User: The target is a GIY-YIG domain-containing protein: MDDDTVYYVYILETKVKKSGKIKYYTGYTSDLYKRLRQHKENRGAKFCRGKKIKLKYFETHFTRSEAMRRELEIKALTHAEKAKLISTFQNG

The starting nanobody, numbered sequentially rather than by an antibody scheme, is: QLQLVESGGGLVQAGGSMRLSCAASGSLLDSINGWHRQAPGKQRELVAAIDRKGFFIDDSVKGRFTISRDNTKNTVYLQMNSLKVEDTAVYYCARQQRKHTGKDYWGQGTQVTVSS

Predicted starting complex, target first:
Amino acid sequence: MDDDTVYYVYILETKVKKSGKIKYYTGYTSDLYKRLRQHKENRGAKFCRGKKIKLKYFETHFTRSEAMRRELEIKALTHAEKAKLISTFQNG
Amino acid sequence: QLQLVESGGGLVQAGGSMRLSCAASGSLLDSINGWHRQAPGKQRELVAAIDRKGFFIDDSVKGRFTISRDNTKNTVYLQMNSLKVEDTAVYYCARQQRKHTGKDYWGQGTQVTVSS
């Protein structure tokens, strides 16, 4: 392929700086590193603004359609189900 | 089965440098390769990852660590500079499926100890 575009579907752990409350954010992007920088600079998703963020999970897809569908699937997971998905990524 | 073997760990003084290697017994193309670390009493955390499109470096080590991959040698490297005591951990390399729906492979881990 002359353009090996890869689409990332990812989960951020967001932590409210004062309370320490943790919630998960799911997104997709064609440039994960740039998107994470945007989130940290409060130019990303509203959900992430004013919070400490950490990348906990990502996967890649060859098409935007697959990534968008997968993002919706992951967004529909409960907090516990997202935590389990993260655990498989971190612990094997 | 794919095997991953880490090397390069050990003891280093703060401010020093160290390079970790992860040799795979098979091709790393079309996979996500990552370095994770686990400090005593803490959860394992992703430090860096690389695939055929690009790479990720966690903010805690940005500017100090770099990740690279040599596909002809089936080897992934983590170059660690300006090491700090808080970088002390067991470092694990991983090969993870693109979709993360299959088996992941992990090395046994290599200890990195940074003394002040």

All structures and outcomes here come from computed predictions, not from measurements.

What happens with R52V, K53H and Q96M together?

Advisor: This step is predicted to weaken binding, so the starting design remains the parent sequence. Binder Lys53 rests against target Val6, while Arg52 and Gln96 only graze target Asp4 and Phe89, respectively. The variant cannot be placed reliably on the target, and no single change can be blamed.

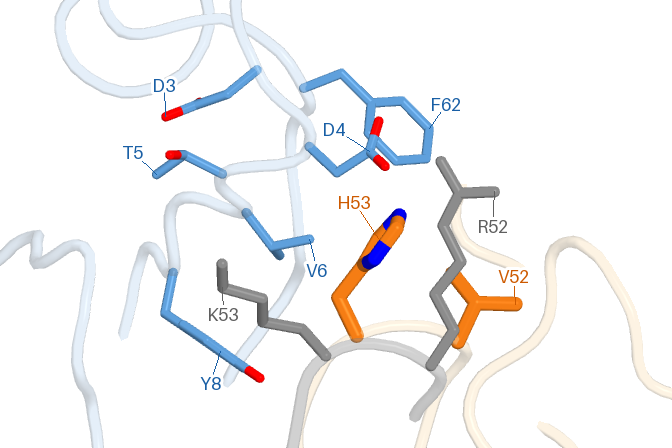
K53H and R52V near target Asp4, Val6 and Tyr8, with old side chains gray, new ones orange and target residues blue. Each close-up shows one of several predicted models, with close polar atoms joined by dashes; the text follows the consensus of the predictions, so the two can differ.

User: What about H100A, in CDR3?

Advisor: Predicted binding stays about the same, and the change is not kept. Neither histidine nor alanine holds a steady target contact, though binder Ile32 gains one with target Tyr8.

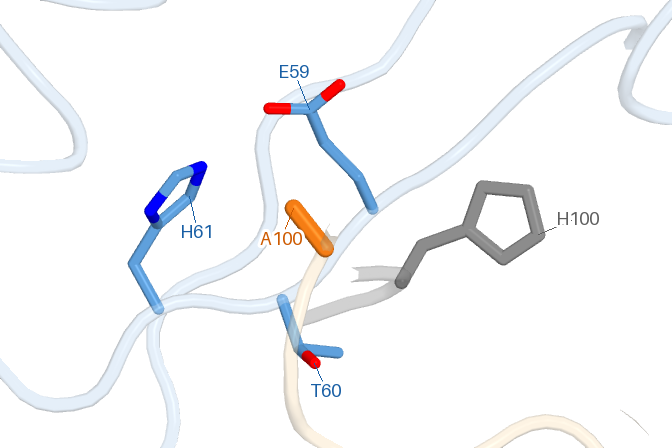
H100A near target Glu59, Thr60 and His61, with the old binder laid onto the new pose.

User: And K99T next door?

Advisor: It makes no real difference to predicted binding, so Lys99 stays. Threonine lies against target His61 as lysine does, suggesting that this contact needs no positive charge. Elsewhere, the backbone of binder Arg44 loses its hydrogen bond to target Gln90.

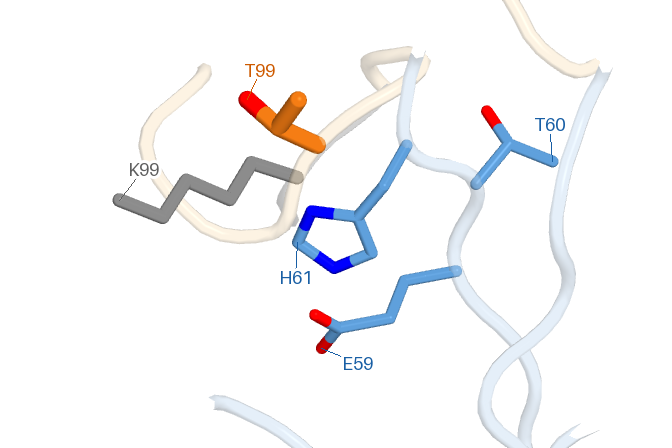
K99T beside target Glu59, Thr60 and His61.

User: How does D104T fare?

Advisor: It is predicted to weaken binding and is dropped. Asp104, in CDR3, only brushes target Thr88, yet with threonine the nanobody has no dependable modelled placement. So faint a contact does not explain the result.

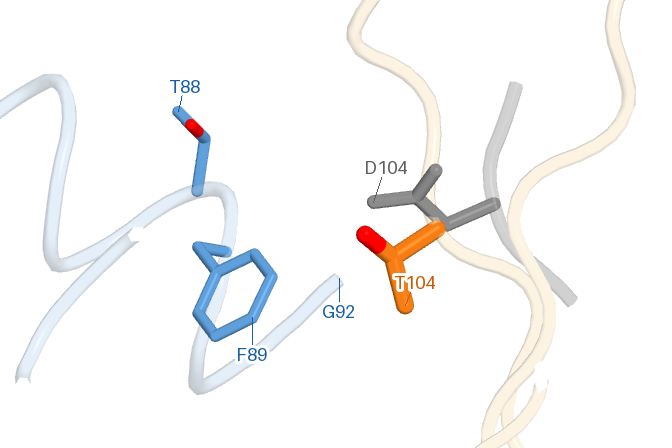
D104T near target Thr88, Phe89 and Gly92, with the variant laid onto the earlier design's pose.

User: What do K99G, T101R and K103P do together?

Advisor: They are predicted to strengthen binding greatly, and this variant becomes the parent sequence. Of the old CDR3 residues, Lys99 touches target His61, while Thr101 and Lys103 have no steady partner. Now the backbones of Gly99 and Arg101 hydrogen-bond to target Thr60 and Tyr57, respectively, and Pro103 sits against target Phe89. Binder His100 also gains a backbone-to-backbone hydrogen bond with target Thr60. Arg101 lies along the oppositely charged target Glu59, though close to the positive target Arg70.

Glycine's flexibility and proline's rigidity may together let the loop settle against the target's strand, but no change can be credited alone.

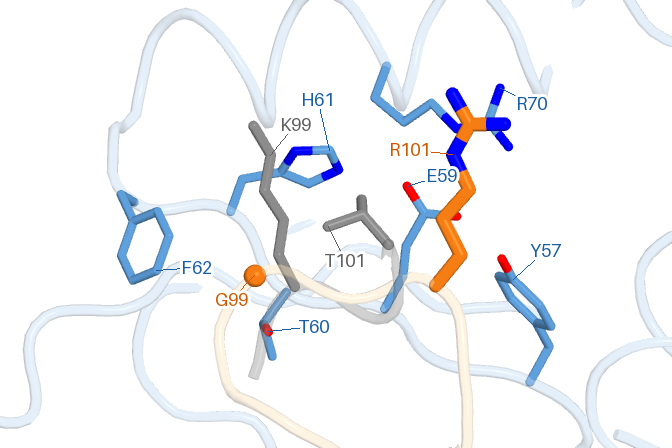
K99G and T101R near target Tyr57, Glu59, Thr60 and Arg70, with the old binder laid onto the new pose.

User: What does G102R do in that loop?

Advisor: This change is predicted to weaken binding, so Gly102 stays. Glycine skims target Phe58 and Phe89, and arginine only skims Thr88 and Phe89. Binder Gln96 and Arg101 lose their hydrogen bonds to target Phe58 and Tyr57, and binder Arg98 leaves target Phe62. New contacts from binder Ile32 to target Tyr8 and from binder His100 to target Thr60 apparently fail to make up for a disturbed loop.

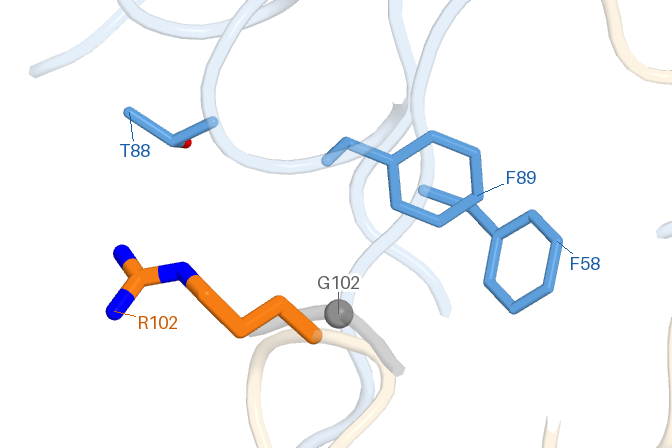
G102R among target Phe58, Thr88 and Phe89.

User: And H100S?

Advisor: Serine is predicted to strengthen binding and joins the parent sequence. Both residues make the same backbone-to-backbone hydrogen bond with target Thr60, so the contacts leave the gain unexplained.

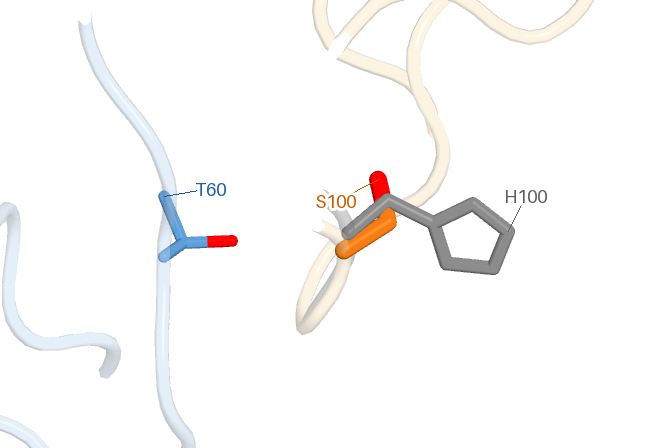
H100S beside target Thr60.

User: What comes of R98Y?

Advisor: The step is predicted to strengthen binding, and Tyr98 is carried forward in CDR3. Arginine touches target Asp4, Val6 and Phe62 and hydrogen-bonds to the Asp4 backbone. Tyrosine gives up Asp4 and nestles against Val6, Thr60 and Phe62, a largely nonpolar patch that may prefer an uncharged partner. In the framework, the Arg44 backbone gains a hydrogen bond to target Gln90, while His36 and Leu46 lose theirs.

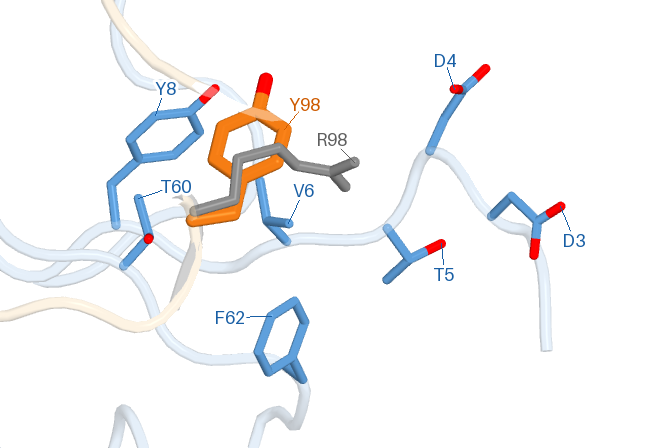
R98Y near target Asp4, Val6, Thr60 and Phe62.

User: How about Q97S?

Advisor: Binding is predicted to hold level, and the parent sequence keeps Gln97. Either residue makes only glancing contact with target Thr60, so there seems little to gain or lose.

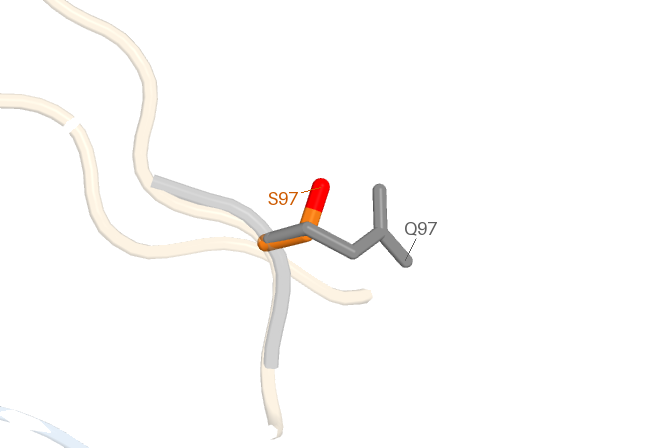
Q97S, with no target residue near enough to be drawn.

User: What happens with Y98N?

Advisor: Predicted binding is essentially unchanged, and Tyr98 stays. Asparagine still meets target Val6 and Phe62, though not Thr60. The earlier gain may therefore owe more to removing the long, charged arginine than to adding an aromatic ring.

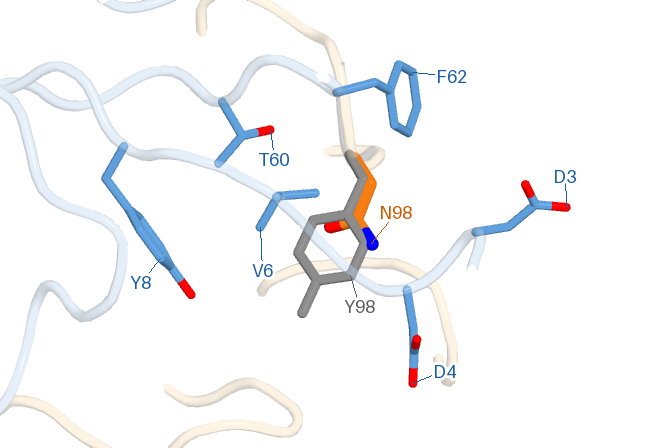
Y98N near target Val6, Thr60 and Phe62.

User: And G102I?

Advisor: It is predicted neither to strengthen nor to weaken binding, and is not adopted. Isoleucine makes fuller contact than glycine, leaning on target Thr88 and Phe89, and binder Leu46 reaches target Phe58. Since a side chain fits here, arginine's trouble may be its charge or length.

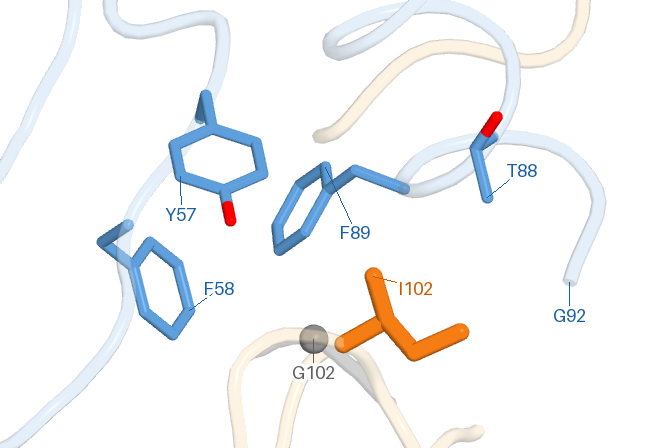
G102I among target Phe58, Thr88 and Phe89.

User: What does S100A do?

Advisor: The prediction is for much the same binding, so Ser100 remains. Alanine only grazes target Glu59 and Thr60 and lacks serine's backbone hydrogen bond to Thr60, which suggests that this particular bond is dispensable.

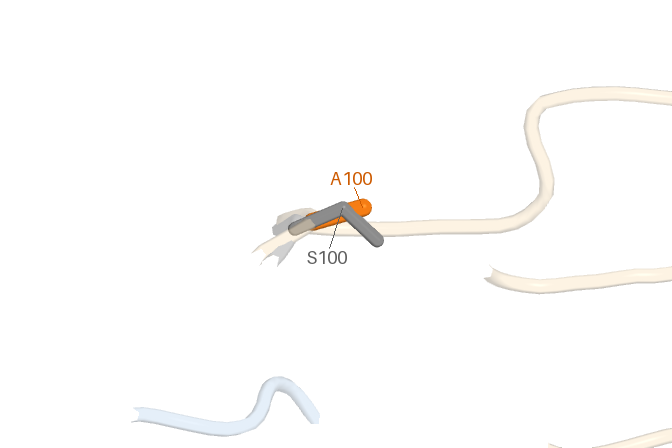
S100A, with no target residue close enough to show.

User: How does F55G, in CDR2, fare?

Advisor: It leaves predicted binding about where it is and is not kept. Phenylalanine and glycine both just brush target Tyr33, so the ring appears to add little at the interface.

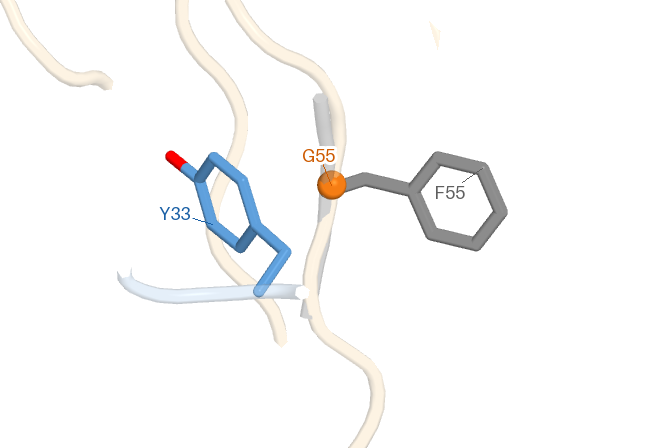
F55G beside target Tyr33.

User: And D51G, in the same loop?

Advisor: Glycine here is predicted to weaken binding, so Asp51 stays. The aspartate hydrogen-bonds to target Tyr8 and Tyr33 and rests against the latter, whereas glycine has no lasting contact. Binder Lys53 also loses its contact with target Tyr8 and its hydrogen bonds to the backbones of target Val6 and Ser30. A carboxylate is a good acceptor for tyrosine hydroxyls, and this one probably anchors the loop.

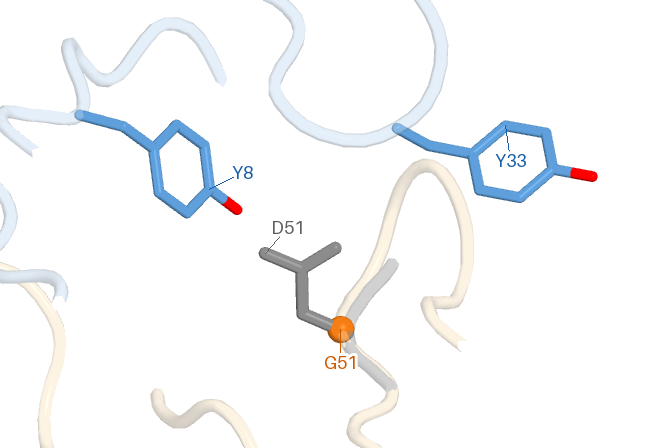
D51G beside target Tyr8 and Tyr33.

User: What about I32K, F56W and P103Y together?

Advisor: The combination is predicted to weaken binding, and the parent sequence stands. In CDR1, Ile32 touches target Tyr8 and Phe58, while lysine keeps Phe58 and hydrogen-bonds to target Tyr33. In CDR2, Trp56 covers target Tyr33, Leu36 and Leu55 just as Phe56 does. In CDR3, Tyr103 keeps proline's contact with target Phe89 and adds Phe58.

The framework contacts shift too. Binder Glu45 loses its salt bridge to target Lys54, and His36 trades target Phe89 for Gln90. Binder Arg44 loses its backbone hydrogen bond to Gln90 and meets target Asn91. Added bulk, or a charge beside aromatic rings, may nudge the nanobody aside, but the three effects cannot be separated.

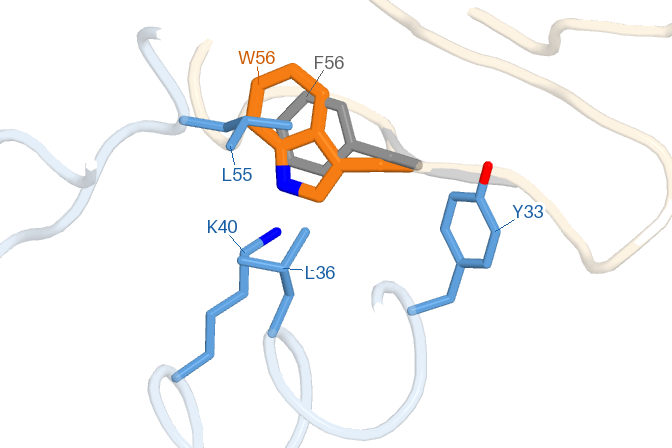
F56W among target Tyr33, Leu36, Lys40 and Leu55.

User: What does D51P do?

Advisor: Proline is predicted to weaken binding and is set aside. It cannot make aspartate's hydrogen bonds to the target tyrosines and only skims Tyr8, and binder Lys53 again lets go of target Val6 and Tyr8. Binder His36 gains a hydrogen bond to target Gln90 as the Arg44 backbone loses one, and binder Leu46 meets target Phe58. Both replacements at position 51 point to the missing carboxylate as the likely cause.

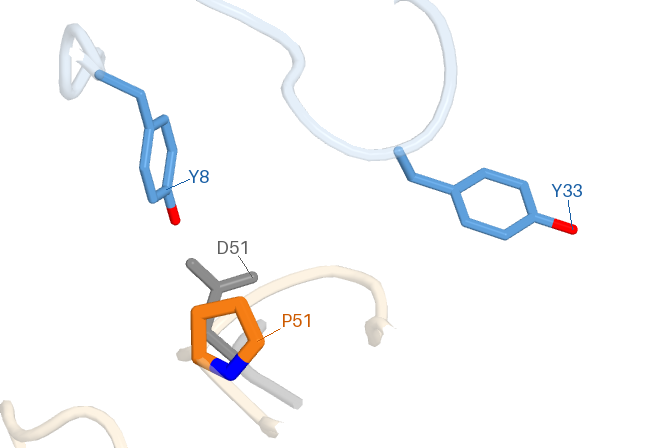
D51P beside target Tyr8 and Tyr33.

User: And S100R?

Advisor: No clear shift in binding is predicted, and Ser100 stays. Arginine keeps the backbone-to-backbone hydrogen bond with target Thr60. Since alanine and arginine both match serine, small size cannot explain serine's advantage over histidine.

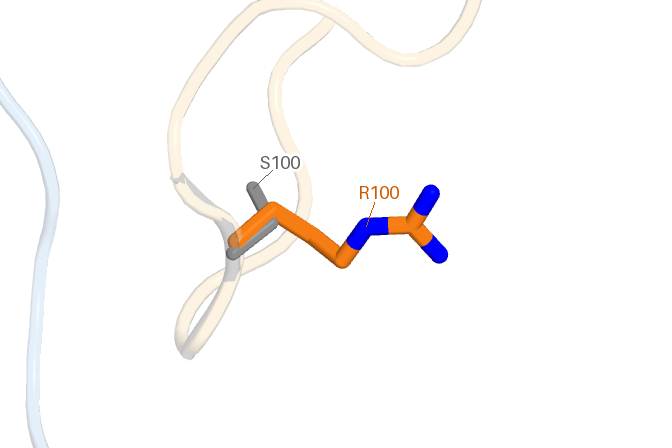
S100R, with no target residue near enough to appear.

User: Which design comes out best overall?

Advisor: The best carries R98Y, K99G, H100S, T101R and K103P, all in CDR3. Together they are predicted to strengthen binding greatly over the start, with a confidently modelled interface.

Its sequence is: QLQLVESGGGLVQAGGSMRLSCAASGSLLDSINGWHRQAPGKQRELVAAIDRKGFFIDDSVKGRFTISRDNTKNTVYLQMNSLKVEDTAVYYCARQQYGSRGPDYWGQGTQVTVSS

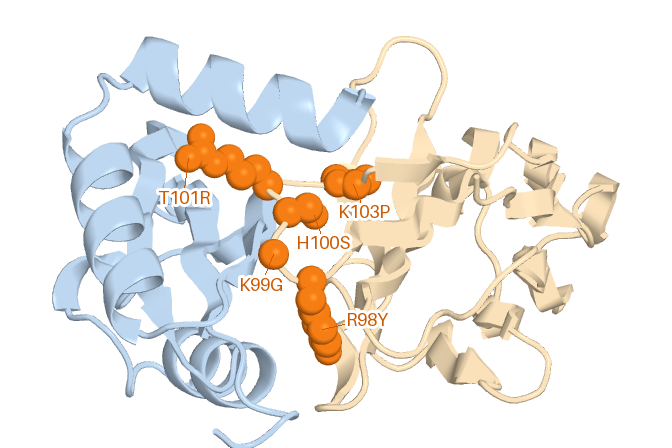
The whole final complex, with the target pale blue, the binder pale orange and side chains that differ from the start as orange spheres.

User: What does this target want from a binder?

Advisor: The predictions favor a CDR3 whose backbone hydrogen-bonds to the target strand from Tyr57 to Thr60, achieved here with Gly99, Arg101 and Pro103 as a set. They favor an uncharged tyrosine or asparagine over arginine at binder position 98, against target Val6 and Phe62. At position 100, serine outperforms histidine, and alanine or arginine does about as well as serine.

In CDR2, they favor Asp51 as a hydrogen-bond acceptor for target Tyr8 and Tyr33. The modelled interface also uses nonpolar Ile32 against target Tyr8 and Phe58, and aromatic Phe56 against target Tyr33, Leu36 and Leu55, though neither is changed alone. Acidic binder residues, also untested, pair with target lysines: Glu45 and Asp58 with Lys54, and Asp59 with Lys40.

The predictions argue against glycine or proline at 51, arginine at 102 and, at least in the starting design, threonine at 104. They also disfavor R52V, K53H and Q96M as a group, and likewise I32K, F56W and P103Y.